# Designing a minibinder against NusB

The target is the transcription antitermination protein NusB from Geotoga petraea.

Target sequence: MDISPVREFSFTILFQLNYRELNEEDIEFLIEENSKDAKLDQKSINQSKKYIQDLLSKREEIDNNIKKQLKNWKFERLGFVEKTSLRMGFYELEFKKNVPFKVAIDESIKLTKKYGEEKSIKFVNGLLDRFAKGIYSSNEG

Starting binder sequence: MISKEERERLAELLSELYEQAKEIARDMNETDLRDYIFVNLLRQASASGFSKRELREVFDEFIRREAR

A model of the two together, with the target as the first chain:
């Protein structure tokens, strides 16, 4: 299963940020530390940095949209793998209009499949699919 | 099967990740610490040909020994 290298690096940083306060120094530190063993060129690392910064600038809206889809499940109960995969998926679905919605969902599922528990795959897919249908409702009923 | 040498290399990587977790994620509970370590193990070791199952087995052994 091939995961986009830029997305996987971005996932790594966003996942680690759940364990720290969000600030510029922590973002730069984590990018520098994780780039040492990443097999990415500088162009891809810069792409990831832009991705991460844009996502975080919209984090409140992204998290609110996730909360709306959770129904009876508390946002605070999400594991950090699930939370990060959902943030990336919701971000792409809402703000990356040039990315096909099936690609956005599939990439988040690949991250969940690699890094998360098996039971989380169906959960993450369900939330992403429901959110995508709300955005693209004319095609799905 | 993971060889003895491979297990020793993975144990060394896990020790490094454990120290990183203590530095980066202060005040985290045991579950969050374990998740940090395992996610980073998967990221760093998957390219070396280890399966997720193999990495899970080595990880679980490491955690049992460190929990003492």
């Amino acid at each position: 299963m091939d995961i986009s290298p830029v997305r996987e690096f971005s996932f790594t940083i966003l996942f680690q940020l759940n364990y720290r306060e969000l600030n510029e120094e922590d973002i730069e530190f984590l990018i520098e530390e994780n780039s040492k063993d990443a097999k990415l060129d500088q162009k891809s690392i810069n792409q990831s940095k832009k991705y991460i910064q844009d996502l975080l600038s919209k984090r409140e809206e992204i998290d609110n949209n996730i909360k709306k889809q959770l129904k009876n499940w508390k946002f605070e109960r999400l594991g950090f793998v699930e939370k990060t995969s959902l943030r990336m998926g919701f971000y792409e679905l809402e703000f990356k209009k040039n990315v096909p919605f099936k690609v956005a969902i599939d990439e988040s599922i690949k991250l969940t499949k690699k890094y998360g528990e098996e039971k989380s795959i169906k959960f993450v897919n369900g939330l992403l699919d429901r959110f995508a249908k709300g955005i693209y409702s004319s095609n799905e009923g | 099967m993971i060889s003895k040498e491979e297990r020793e290399r993975l144990a060394e990587l896990l020790s490094e990740l454990y120290e990183q977790a203590k530095e980066i994620a202060r005040d985290m509970n045991e579950t969050d610490l374990r998740d940090y370590i395992f996610v980073n193990l998967l990221r760093q070791a998957s390219a070396s040909g280890f399966s997720k199952r193999e990495l899970r087995e080595v990880f679980d052994e490491f955690i049992r020994r460190e929990a003492r």

All structures and outcomes here are computed predictions, and none comes from a laboratory measurement.

Variant 1. What happens when the starting binder, the first baseline, takes p.Asp35Gly, p.Tyr36Trp and p.Arg43His in helix 2?

Prediction: Binding is reduced, and the model finds no reliable pose. In the baseline, binder Tyr36 rests against target Tyr19, while binder Arg43 touches target Thr12, hydrogen-bonds to target Asn34 and forms a salt bridge with target Asp37. Histidine may not reach those partners, and glycine may loosen the helix, but the effects cannot be separated.

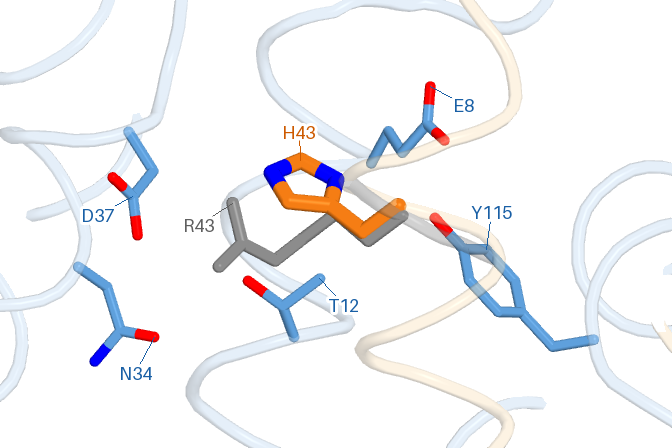
The p.Arg43His change near target Thr12, Asn34 and Asp37, with the old side chain gray, the new one orange and target residues blue. The close-ups each come from a single predicted structure, whose polar contacts are dashed; some don't hold up in repeat predictions, and the text doesn't count them.

Variant 2. What does p.Val39Thr, in helix 2, do alone?

Prediction: It reduces modelled binding and leaves the binder's placement uncertain. Binder Val39 sits against the rings of target Phe15 and Tyr115. Threonine is similar in shape but swaps a methyl for a hydroxyl, which suggests that this spot prefers a nonpolar group.

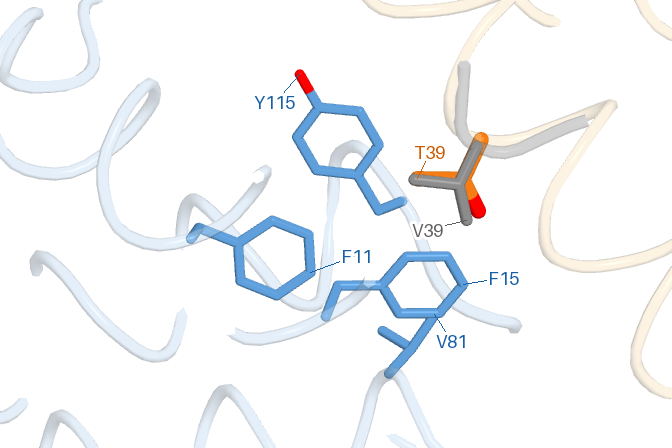
The p.Val39Thr change overlaid on the baseline pose, beside target Phe15 and Tyr115.

Variant 3. How does the binder fare with p.Ile24Arg in helix 1, plus p.Asp32Leu and p.Leu42Phe in helix 2?

Prediction: Expected binding is reduced, with no dependable complex. Binder Ile24 and Leu42 originally meet target Arg20 and Tyr115, respectively. Binder Asp32 lies against target Tyr19 and Phe80, with a backbone hydrogen bond to that tyrosine. Repulsion between arginines or crowding by the new ring could contribute, though no change is isolated.

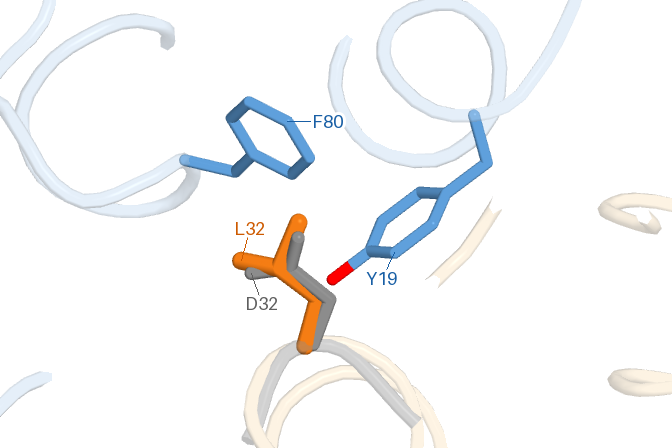
The p.Asp32Leu change overlaid on the baseline pose, beside target Tyr19 and Phe80.

Variant 4. What follows from p.Asp35Lys, p.Leu42Val and p.Arg43Lys, all in helix 2?

Prediction: Computed binding is reduced, and the binder cannot be placed with confidence. Binder Asp35 only grazes target Phe15 and Tyr19, so its contacts say little about reversing its charge. Valine may fall short of target Tyr115, and binder Lys43 may not reproduce arginine's bonds to target Asn34 and Asp37.

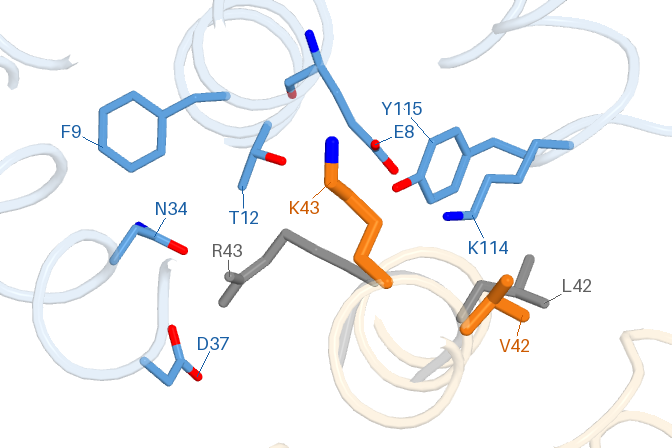
The p.Arg43Lys and p.Leu42Val changes overlaid on the baseline pose, near target Thr12, Asp37 and Tyr115.

Variant 5. What is the effect of p.Thr31Arg, early in helix 2?

Prediction: Modelled binding is greatly improved, and this variant becomes the baseline. Binder Thr31 has no lasting contact, whereas Arg31 hydrogen-bonds to the backbone of target Arg77. Arginine's length probably brings its hydrogen-bond donors to a carbonyl that threonine cannot reach. Farther along, binder Arg43 gains packing against target Asn34.

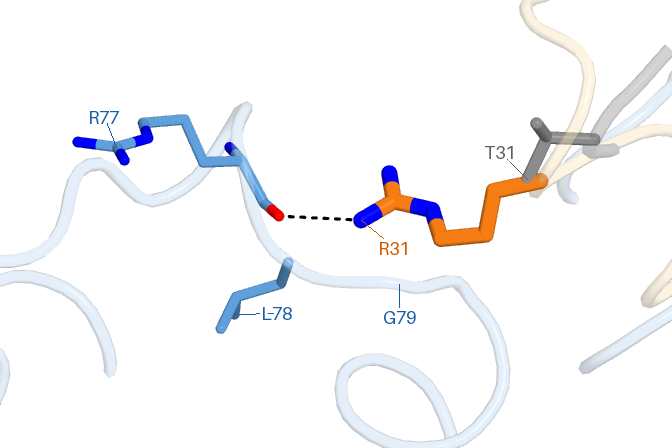
The p.Thr31Arg change beside target Arg77, Leu78 and Gly79.

Variant 6. What if p.Ile24Leu in helix 1 accompanies p.Arg31Met and p.Tyr36His in helix 2?

Prediction: Expected binding is sharply reduced, and no trustworthy pose emerges. Methionine's side chain cannot donate the hydrogen bond to target Arg77. Binder Ile24 and Tyr36 both lean on target Tyr19 in the baseline, so disturbed packing there may add to the loss.

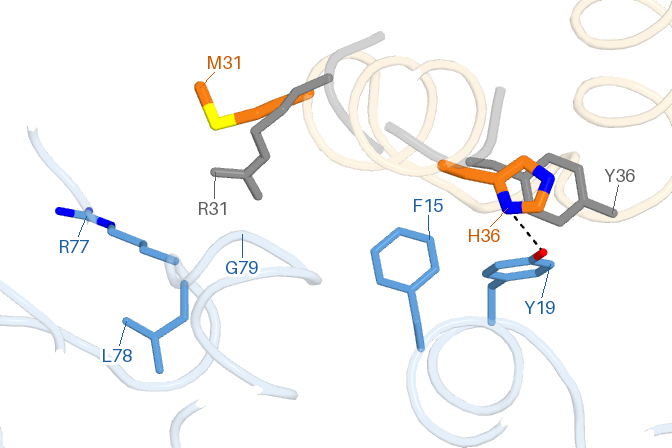
The p.Tyr36His and p.Arg31Met changes with target Phe15, Tyr19 and Arg77.

Variant 7. How do p.Ala25Ser in helix 1 and p.Arg31Phe and p.Asp35His in helix 2 act together?

Prediction: They greatly reduce computed binding, leaving the pose unresolved. Phenylalanine has no side-chain donor for the backbone of target Arg77. Serine adds polarity where binder Ala25 meets target Tyr19, and histidine replaces an aspartate that has only faint contacts. Any of these may matter.

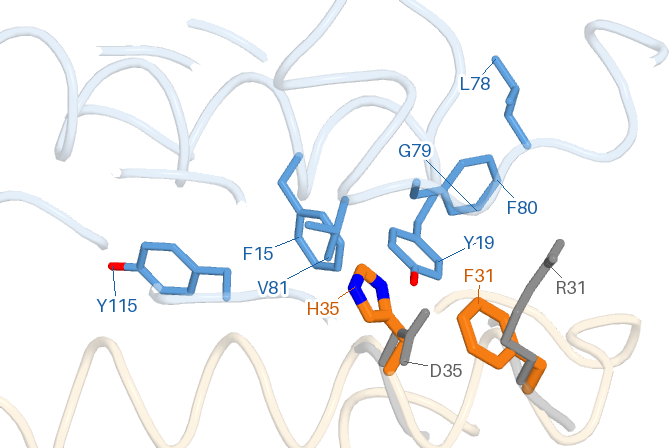
The p.Arg31Phe and p.Asp35His changes overlaid on the baseline pose, near target Tyr19, Gly79 and Phe80.

Variant 8. What comes of p.Arg31Glu, p.Asn40Gln and p.Leu42Tyr in helix 2?

Prediction: Modelled binding is again greatly reduced, without a credible pose. Glutamate cannot donate arginine's hydrogen bond to target Arg77. Binder Asn40 only brushes target Gln16, while binder Leu42 rests on target Tyr115, where tyrosine may be too bulky. Variants 6 to 8 all remove binder Arg31, which points to its importance, although each carries other changes.

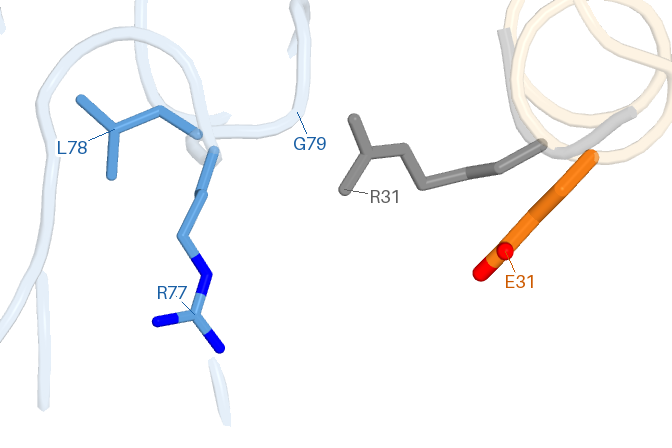
The p.Arg31Glu change overlaid on the baseline pose, beside target Arg77, Leu78 and Gly79.

Variant 9. What happens with p.Met28His in the loop after helix 1, plus p.Asp35Glu and p.Arg43Val in helix 2?

Prediction: Binding is improved in the model, and all three changes enter the baseline. Binder Glu35, one carbon longer than aspartate, nestles against target Phe15, Gly79, Phe80 and Val81 and hydrogen-bonds to the backbone of the last two. Binder His28 keeps methionine's contacts with target Tyr19 and Phe80. Binder Val43 gives up arginine's polar bonds and lies against target Thr12 and Tyr115. Glutamate's reach to backbone NH groups is a plausible reason for the gain, but it is not tested alone.

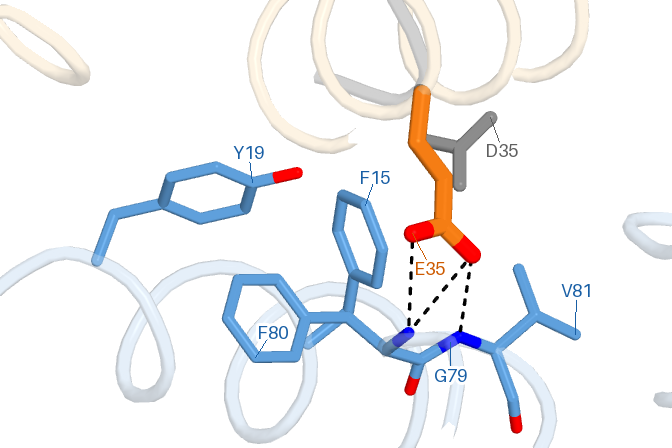
The p.Asp35Glu change with target Phe15, Gly79, Phe80 and Val81.

Variant 10. Where do p.Ile24Val in helix 1 and p.Asn40Met and p.Ala45Thr in helix 2 lead?

Prediction: Computed binding is improved, making this the new baseline. Binder Val24 keeps touching target Tyr19 but no longer meets target Arg20. Binder Met40 settles against target Gln16, which asparagine only skims, perhaps because methionine is longer and more flexible. Binder position 45 has no stable contact before or after. The gain belongs to the set.

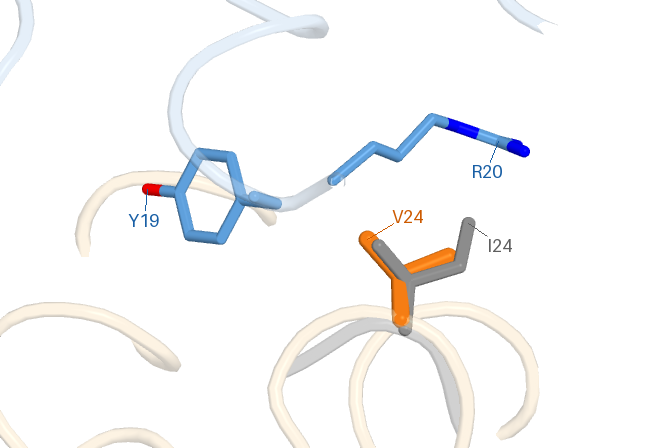
The p.Ile24Val change beside target Tyr19 and Arg20.

Variant 11. What do the loop changes p.Ile2Val, p.Asn29Ser and p.Ser51Thr do?

Prediction: Expected binding is essentially unchanged, so the baseline stays. Neither the old nor the new residues hold a contact with the target, which fits the neutral result.

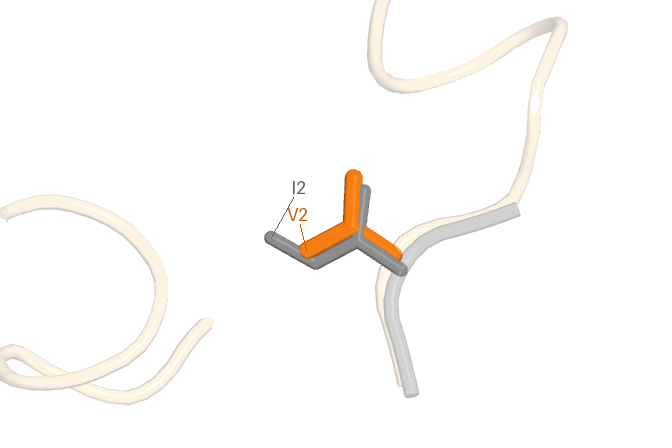
The p.Ile2Val change, with no target residue close enough to draw.

Variant 12. How does the binder respond to p.Val39Tyr in helix 2?

Prediction: Modelled binding is reduced. Binder Val39 touches target Phe15, while Tyr39 also reaches target Phe11 and Tyr115 and hydrogen-bonds to target Thr12. However, binder Met40 loses target Gln16, and binder Val43 loses target Thr12 and Tyr115. The large ring seems to gain its contacts at its neighbors' expense.

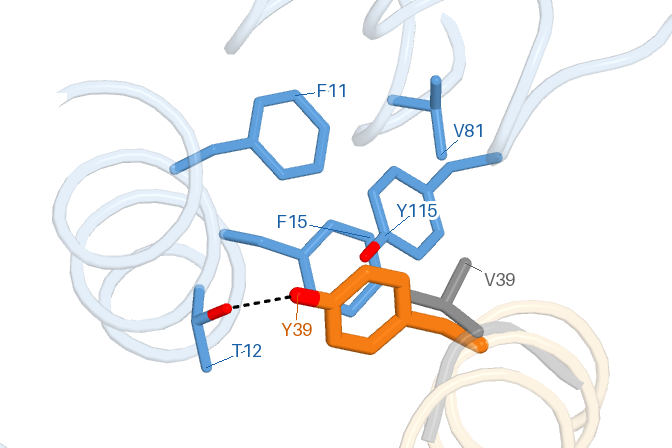
The p.Val39Tyr change among target Phe11, Thr12, Phe15 and Tyr115.

Variant 13. What results from p.Arg34Leu in helix 2?

Prediction: Computed binding is greatly reduced, and the model cannot settle on a pose. Binder Arg34 has no persistent contact with the target, so the contacts do not explain this. It might support the binder's fold or charge balance.

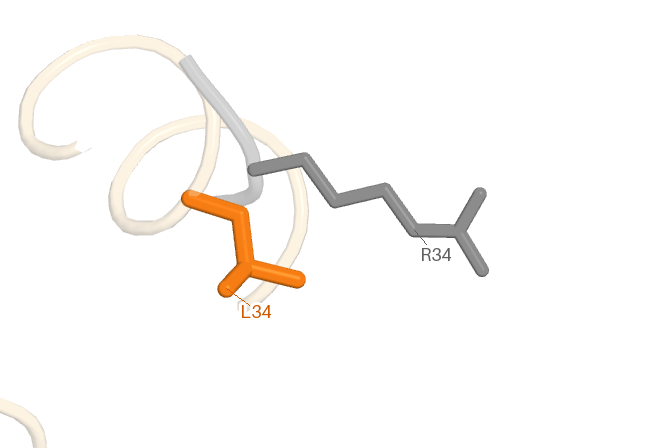
The p.Arg34Leu change overlaid on the baseline pose, with no target residue near enough to show.

Variant 14. What about p.Glu5Ala in helix 1, p.Ser48Gln in a loop and p.Arg56Lys in helix 3?

Prediction: They leave expected binding about the same and are not kept. None of these positions engages the target steadily, before or after.

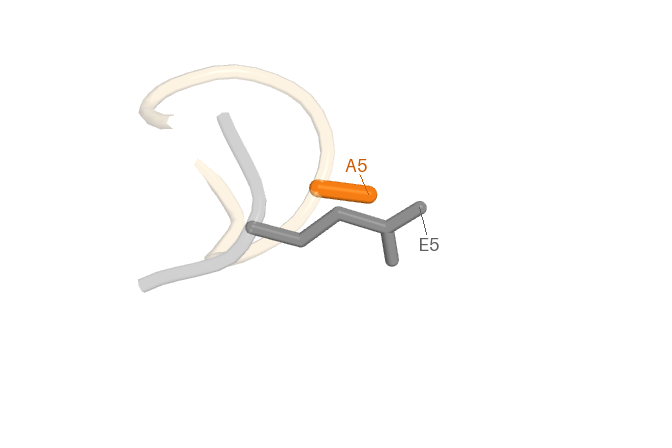
The p.Glu5Ala change, with no target residue within drawing range.

Variant 15. What happens when p.Glu35Gln and p.Leu42Gly in helix 2 join p.Ser46Thr in the following loop?

Prediction: Binding is reduced in the model. Binder Gln35 keeps the hydrogen bond to the backbone of target Phe80 but loses the one to target Val81, perhaps because an amide is a poorer acceptor than a carboxylate. Binder Gly42 hardly reaches target Tyr115, where leucine packs, and binder Lys52 loses its bond to the backbone of target Lys114. A new hydrogen bond from binder Thr46 to target Lys114 and packing of binder Val39 against target Tyr115 apparently do not compensate.

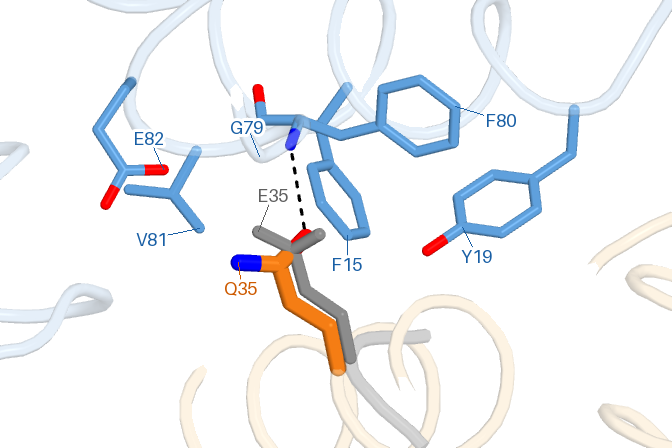
The p.Glu35Gln change with target Phe15, Gly79, Phe80 and Val81.

Variant 16. What does p.Val24Ser do in helix 1?

Prediction: It reduces computed binding. Binder Val24 presses against target Tyr19, whereas the smaller, polar serine scarcely meets it. The ring probably needs a nonpolar partner large enough to reach it.

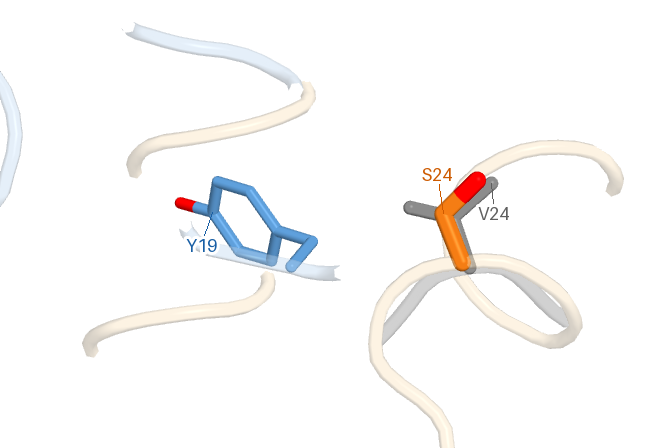
The p.Val24Ser change beside target Tyr19.

Variant 17. How do p.Gln20Glu in helix 1, p.Asp27Gly in the next loop and p.Glu30Lys in helix 2 fare?

Prediction: Modelled binding is effectively unchanged, and the baseline stands. All three alter charge, but at positions that make no sustained contact with the target in either form.

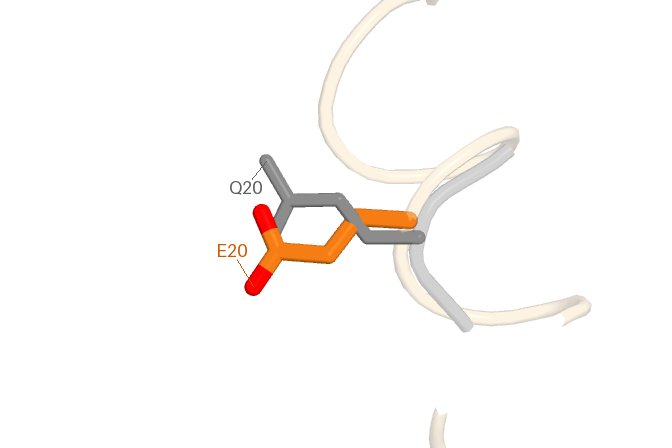
The p.Gln20Glu change, with no target residue close enough to appear.

The best design overall is variant 10, whose predicted binding is greatly improved over the start, with a confidently modelled interface. It carries p.Ile24Val, p.Met28His, p.Thr31Arg, p.Asp35Glu, p.Asn40Met, p.Arg43Val and p.Ala45Thr.

Final binder sequence: MISKEERERLAELLSELYEQAKEVARDHNERDLREYIFVMLLVQTSASGFSKRELREVFDEFIRREAR

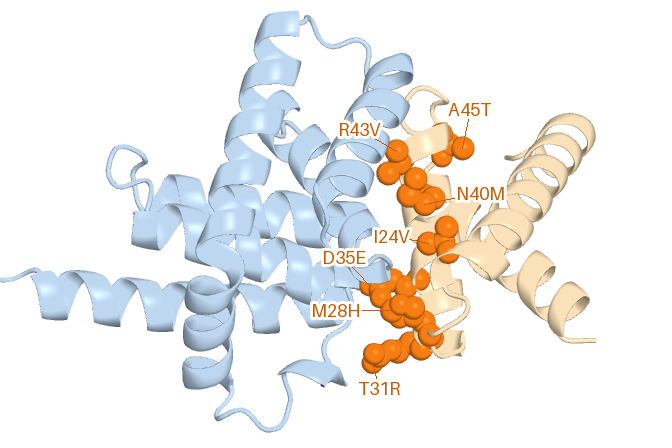
The whole final complex, with the target pale blue, the binder pale orange and side chains that differ from the start as orange spheres.

What does this target want from a binder?

The predictions favor long polar side chains that reach the target's backbone. Binder Arg31, bonding to target Arg77, is the only gain shown by a single change. Binder Glu35 bonds to target Phe80 and Val81, and binder Lys52, never varied, to target Lys113, Lys114 and Gly116.

They also favor close packing around the target's aromatic rings. Binder Val24, Ala25, His28 and Tyr36 surround target Tyr19, and binder His28 and Asp32 cover target Phe80. Along helix 2, modest nonpolar side chains fit: binder Val39 on target Phe15, Met40 on target Gln16, and Leu42 and Val43 on target Tyr115, though the last three positions are changed only in combinations.

The predictions disfavor serine at binder position 24, threonine or tyrosine at 39, and the combinations that remove Arg31 or Glu35. Most changes at positions without target contacts are neutral, but leucine in place of binder Arg34 carries a large predicted cost, so a lack of contacts does not guarantee that a position is free to change.